# Fitting a minibinder to a RidA protein's N-terminal helix

The N-terminal helix of this RidA family protein from Halomonas heilongjiangensis mixes oily side chains with arginines, as does the strand after it. A binder must cover the nonpolar surface while leaving the charged groups in contact with water or a polar partner.

The target sequence is MDNSDLFNARRRQLMIMRLDEGVINGAKVSQCVVHDGVIHIAGIMAPEPTGDIEQQTLRVLDIVDNYLARTGSDRRHVLSIQIWLRDMEDFAEMNRVWNAWVDASQPPARACVSGLLAHADARIEVMVMAKVKGQV

The 80-residue starting minibinder is MLLEEKTFKDDDEYEKFFYEVQKKYLKEADSFALYEAEEGDNEYTIVALYKKGADDPFYLIVVRFSDKDDTITASVFDLR

Modelled complex:
Amino acid sequence: MDNSDLFNARRRQLMIMRLDEGVINGAKVSQCVVHDGVIHIAGIMAPEPTGDIEQQTLRVLDIVDNYLARTGSDRRHVLSIQIWLRDMEDFAEMNRVWNAWVDASQPPARACVSGLLAHADARIEVMVMAKVKGQV
Amino acid sequence: MLLEEKTFKDDDEYEKFFYEVQKKYLKEADSFALYEAEEGDNEYTIVALYKKGADDPFYLIVVRFSDKDDTITASVFDLR
Repeated sequence: MDNSDLFNARRRQLMIMRLDEGVINGAKVSQCVVHDGVIHIAGIMAPEPTGDIEQQTLRVLDIVDNYLARTGSDRRHVLSIQIWLRDMEDFAEMNRVWNAWVDASQPPARACVSGLLAHADARIEVMVMAKVKGQV
Repeated sequence: MLLEEKTFKDDDEYEKFFYEVQKKYLKEADSFALYEAEEGDNEYTIVALYKKGADDPFYLIVVRFSDKDDTITASVFDLR
């Protein structure tokens, strides 16, 4: 039996980093959680959702970039993204912004579906998982 | 300079302390990196805290896992 394997499992369980914990849209959450080299970014809508789908998508992706930078990651290390659009008529314009943002050589897994969002003016929400750079 | 340190045998007590320590010191940082190291019977996870654009961290949160003693020690260092 290898005690280092048991010790490493305990260590991974105990090493959770939580950023921007608090009440967001009435719920107690952490906006970003890092565990075992994986970055979990909570659902992001623009904080004061105004403007068209281009403006809201740019703001949301900027917030994602901020969490990636704060956790030692970047766009090339995004693993997956779930996108919710209030209305699929925004799909083509959202994709235009997305394609300008994403590193085309290393794109993440992606799903895009429609749904009502917690704020009536929000057109987009995203939820991102990424890998910390340099971790195995 | 050592700012704070505490040793635990109880995982729940360690987790509460580590959560409060990270909240306190992460608000001063622009980013962090995690490093692992070993020395003798100890394994370390080091949270290095950085200001924007800095090459060197200004704080370290060092968590030592002692297999021999079955303890966890969390320490915070000011490197400025």

Every structure and every effect on binding described here is a computer prediction, not a measurement. Each round tests a mutation against the parent sequence, the best design up to that point.

## Around target L14 and M15

Round 1 tests Y14F in the binder's helix. The starting design has no reliable placement on the target, so the tyrosine's contacts are unknown. The mutation is expected to help and enters the parent sequence. The phenylalanine rests against target L14 and M15, nonpolar neighbors that probably suit a ring without a hydroxyl.

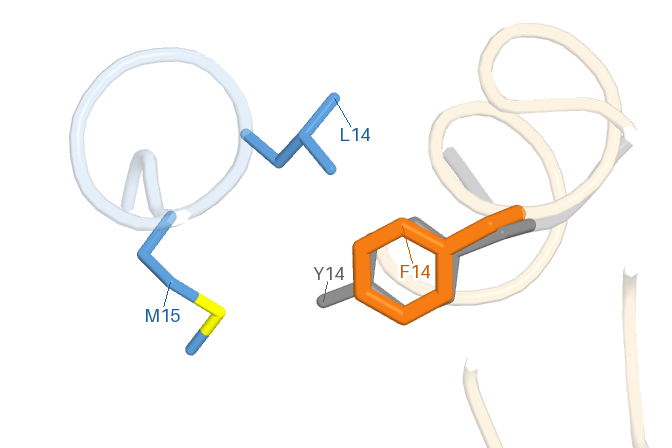
Y14F beside target L14 and M15, with the old side chain in gray, the new one in orange and target residues in blue. Each close-up shows one of several predicted models, with close polar atoms joined by dashes; a bond that most other predictions lack is treated as absent in the text.

In round 2, T45E replaces a threonine in the binder's third strand that lies against target M15. The predicted effect is neutral, so threonine stays. Glutamate keeps the contact, perhaps through its methylene groups.

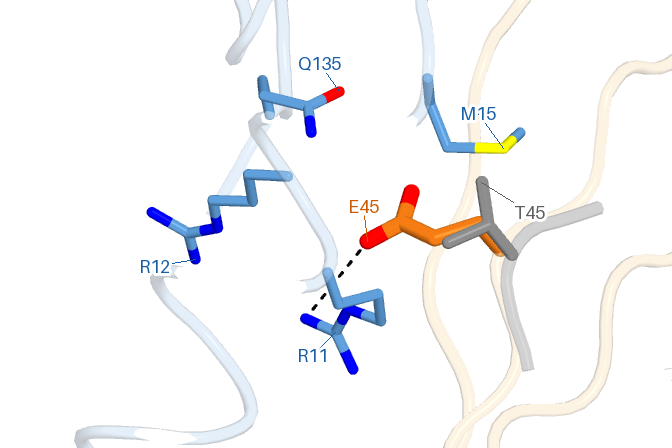
T45E with target R11, R12 and M15.

Round 3 makes I72L in the fifth strand, where isoleucine only grazes target L14. The two designs score about equally, and the parent sequence stands. Leucine leans on target R11 instead, apparently an even trade.

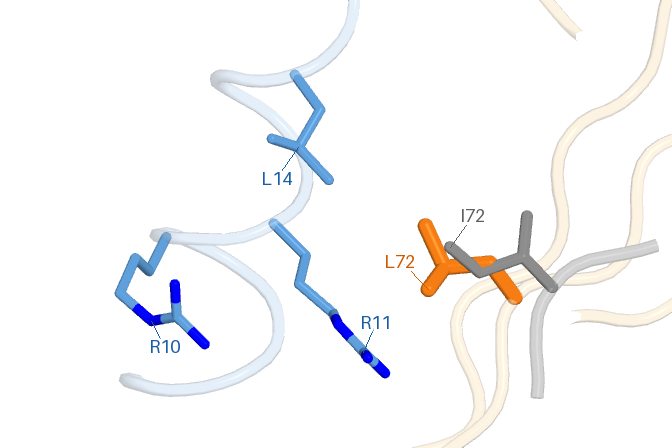
I72L with target R10, R11 and L14.

With F14L, round 4 removes the binder ring that covers target L14 and M15. This is predicted to destabilize the complex and is dropped. Leucine hardly reaches either residue, and a new contact between binder L26 and target L19 does not compensate. The smaller side chain likely leaves the patch underfilled.

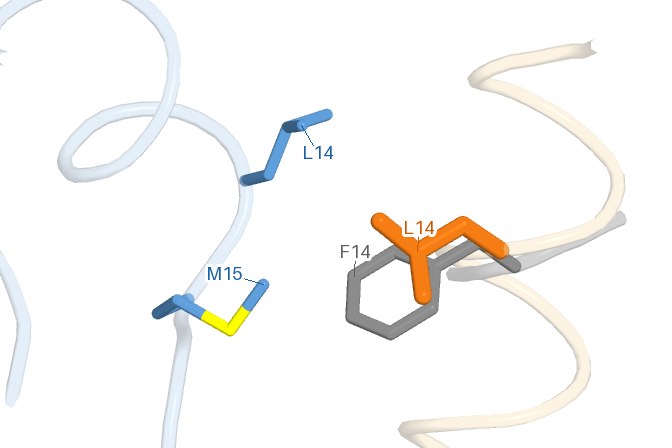
F14L with target L14 and M15.

## Near target F7

Round 5 introduces E43G in the third strand, where glutamate brushes target N8. The predicted effect is positive, and glycine joins the parent sequence. It only skims target F7 and R11, but binder E36 now lies against that arginine, while binder E38 forms a salt bridge with it and meets target F7. Removing the side chain may give these neighbors room to approach.

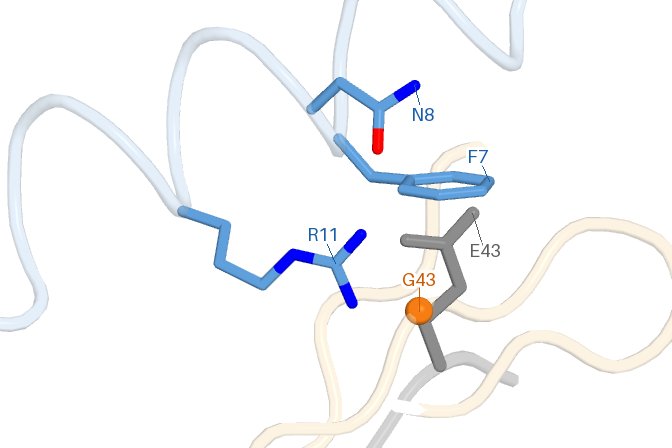
E43G with target F7, N8 and R11.

Round 6 tries D67F at a binder loop aspartate that touches target L6 and F7 and hydrogen-bonds to the latter's backbone. It is expected neither to help nor to hurt, so aspartate remains. The ring spans target N3, L6 and F7, and binder E38 gains a hydrogen bond to target S4. However, the aspartate's bond disappears, as do the links from binder E38, Y44 and F65 to target R11. Gains and losses may cancel.

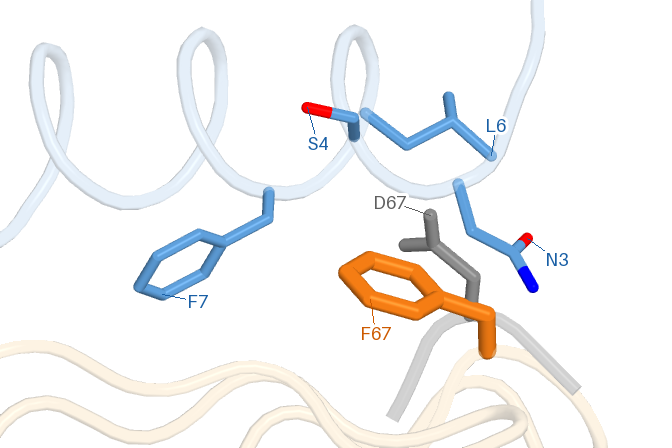
D67F with target N3, S4, L6 and F7.

## The middle of the interface

Round 7 applies F14I to the binder ring, which currently sits on target L14. The mutant is far inferior by the score and is discarded. Isoleucine makes only glancing contact with target L14 and M15, and binder E38 and D67 lose interactions with the target helix. A short, branched side chain seems a poor replacement for a broad, flat one.

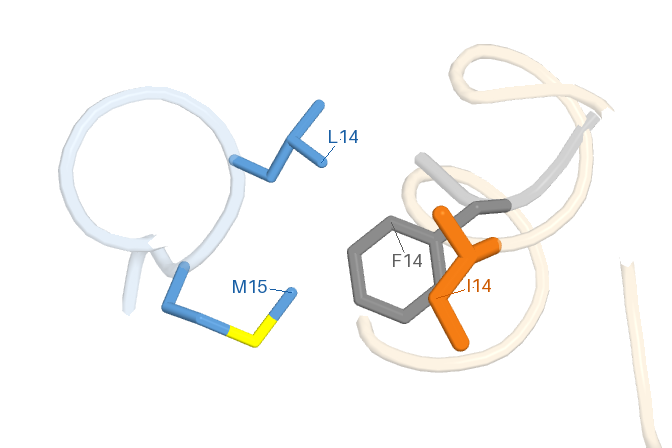
F14I with target L14 and M15.

In round 8, F14H puts a different ring in place of the phenylalanine on target L14. This is expected to hurt badly, and phenylalanine is retained. Histidine still meets that leucine, but contacts with target L6, R11 and M17 are lost elsewhere. Taken together, the variants suggest that binder position 14 needs a ring that is both large and nonpolar.

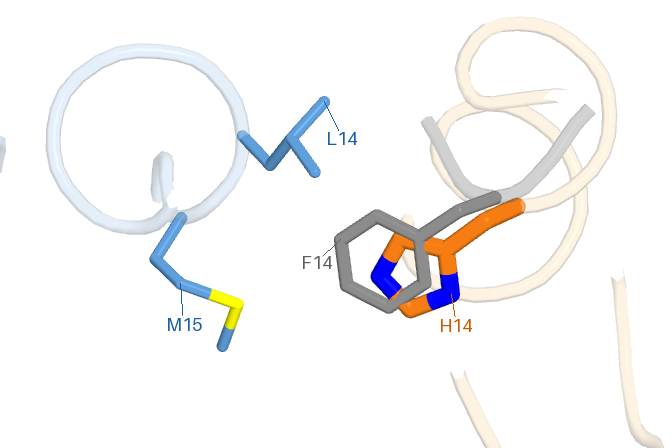
F14H with target L14 and M15.

Round 9 tests F65I in the fourth strand, where phenylalanine reaches target F7, R10, R11, L14 and M15. The predicted effect is negative, so the parent sequence is kept. Isoleucine touches only target R10, and binder D67 loses its contact with target L6 and its bond to the target backbone. The ring's breadth probably lets it bridge successive helical turns.

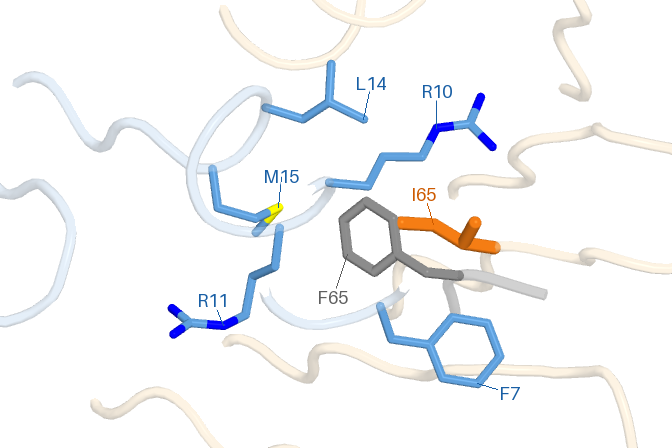
F65I with target F7, R10, R11, L14 and M15.

Round 10 shortens a valine on the same strand, in contact with target M15, through V63A. The change is predicted to destabilize the complex severely and is rejected. Alanine still touches the methionine, as binder F14 now does, but binder E36, E38 and Y44 lose contacts with target F7 and R11. Valine's extra methyl groups may hold the sheet in position against the helix.

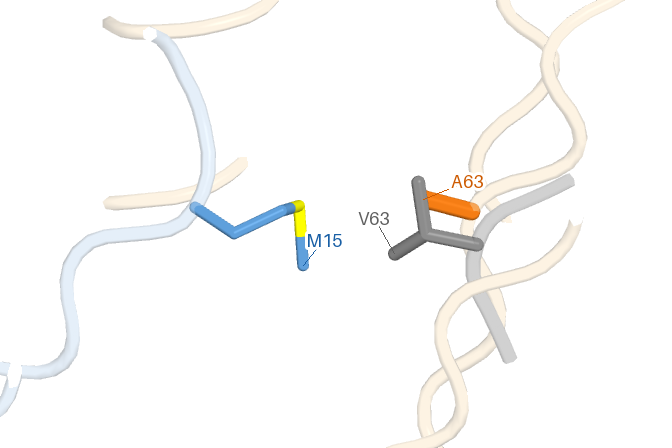
V63A with target M15.

## Strands, loops and the surrounding surface

Round 11 makes Y44F at a third-strand residue whose backbone hydrogen-bonds to target R11. The score is essentially unchanged, and tyrosine stays. The bond persists, as one would expect when it does not involve the hydroxyl.

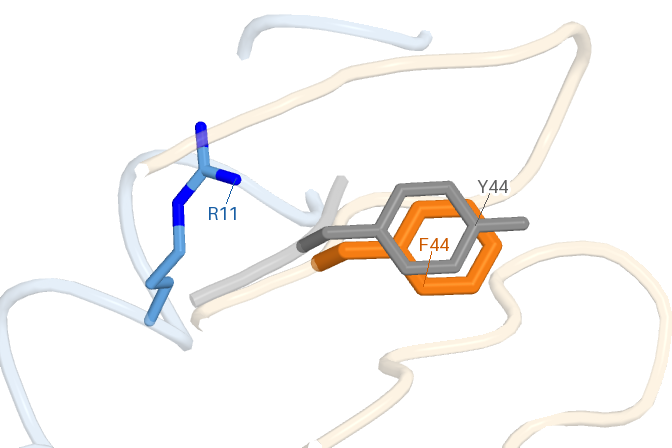
Y44F with target R11.

Round 12 brings D67L to the loop aspartate that touches target L6 and bonds to the backbone of target F7. It is predicted to stabilize the complex greatly and becomes part of the parent sequence. Leucine nestles against target N3, L6 and F7, while binder D11 and E38 gain hydrogen bonds to target Q13 and S4, respectively. The cost includes salt bridges from binder E38 to target R11 and from binder D70 to target R10.

Phenylalanine reached the same target residues without a predicted benefit, so nonpolar contact alone does not explain the gain. Leucine's smaller, more flexible shape may simply fit better.

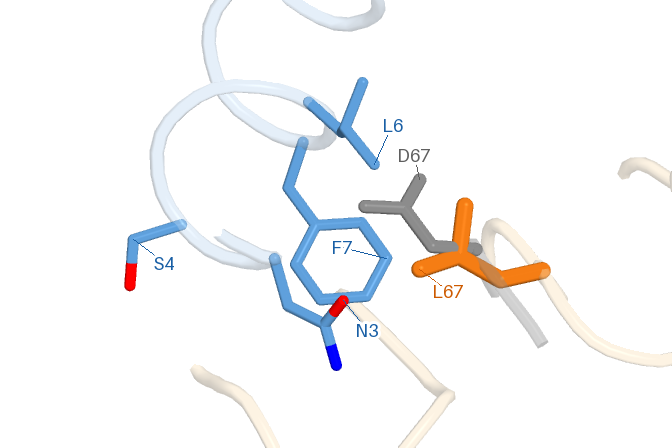
D67L with target N3, S4, L6 and F7.

Round 13 tests V21L at a position in the binder's helix with no lasting target contact. The predicted effect is negligible, and valine is kept. Leucine does not engage the target either.

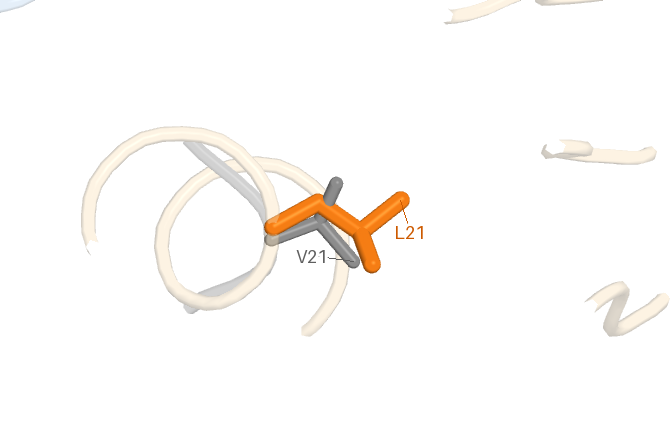
V21L, with no target residue near enough to draw.

In round 14, R64K replaces a fourth-strand arginine that has no consistent partner on the target. The mutant is neither superior nor inferior by the score and is set aside. Lysine preserves the charge and likewise finds no partner.

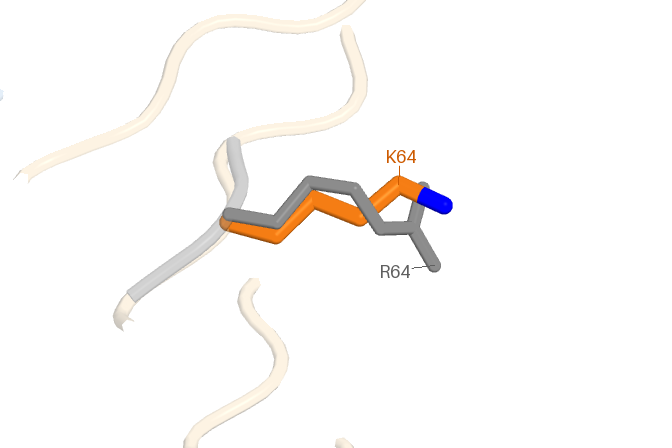
R64K, with no target residue within drawing range.

Round 15 lengthens a binder loop aspartate, also without steady target contact, through D55E. No real change is expected, so the parent sequence carries on. The extra methylene apparently brings nothing within reach.

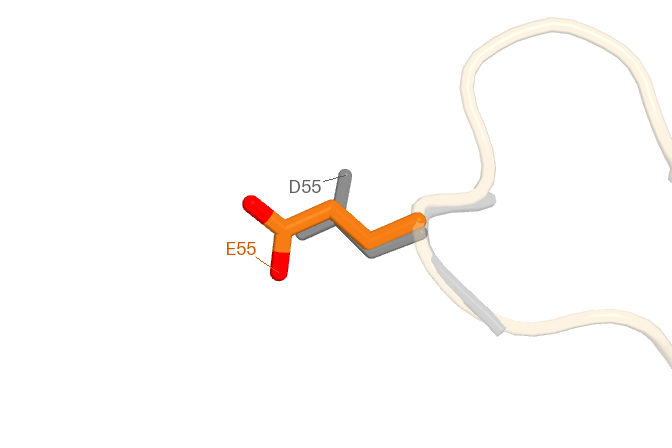
D55E, with no target residue close enough to show.

Round 16 makes A37L in the second strand, where the binder's backbone hydrogen-bonds to target R11. The prediction is about level, and alanine remains. Leucine keeps that bond and adds no contact, so side-chain size seems to matter little here.

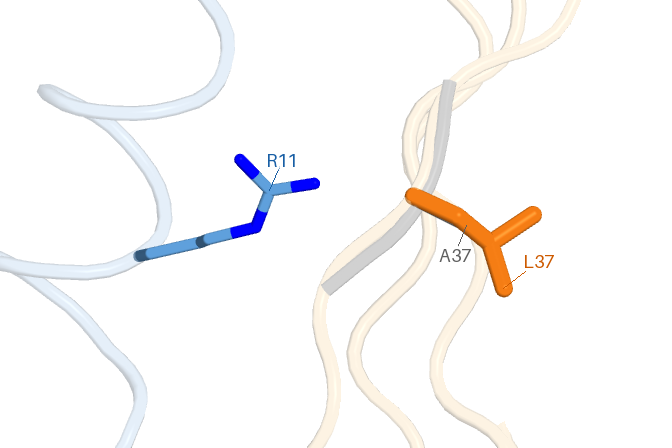
A37L with target R11.

Round 17 tries G43E, restoring glutamate where the binder's glycine skims target F7 and R11. The predicted effect is strongly negative, and glycine stays. Glutamate presses against both residues and even forms a salt bridge with the arginine, but binder D11, A37 and E38 lose their hydrogen bonds to target Q13, R11 and S4, respectively. As in round 5, the side chain seems to obstruct a better overall fit.

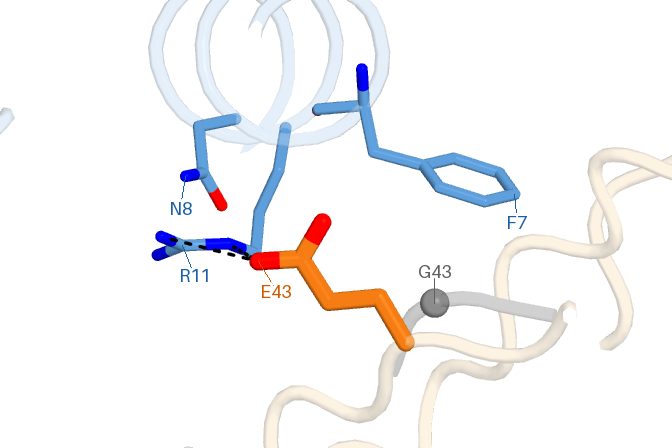
G43E with target F7, N8 and R11.

## The interface as a whole

The best design carries Y14F/E43G/D67L. It is far superior to the start by the score, and its interface is predicted with confidence.

Its sequence is MLLEEKTFKDDDEFEKFFYEVQKKYLKEADSFALYEAEEGDNGYTIVALYKKGADDPFYLIVVRFSLKDDTITASVFDLR

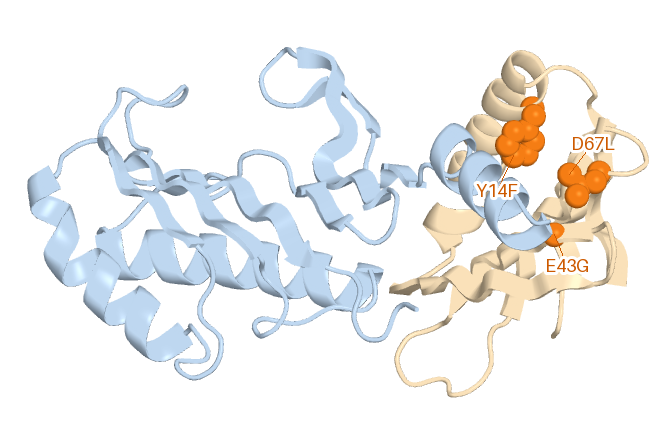
The final complex, with the target in pale blue, the binder in pale orange and side chains that differ from the start as orange spheres.

The predictions favor nonpolar side chains of particular shapes along the target helix. Binder position 14 prefers phenylalanine against target L14, and position 65 prefers it across target F7, R10, R11 and M15. Position 63 favors valine beside target M15, and position 67 leucine against target N3, L6 and F7. Glycine at binder position 43 appears to leave useful room.

Polar contacts surround this core. Target R11 pairs with binder E36 and hydrogen-bonds to binder T45 and the backbones of binder A37 and Y44. Binder D11 engages target R10 and Q13, and binder E38 bonds to target S4. Farther along, binder F18, L26, F32, L34 and V47 cover target M17, although no round tests them.

The predictions argue against smaller or more polar residues at binder position 14, against shrinking positions 63 or 65, and against glutamate at position 43, where an added salt bridge comes at the expense of the surrounding hydrogen bonds.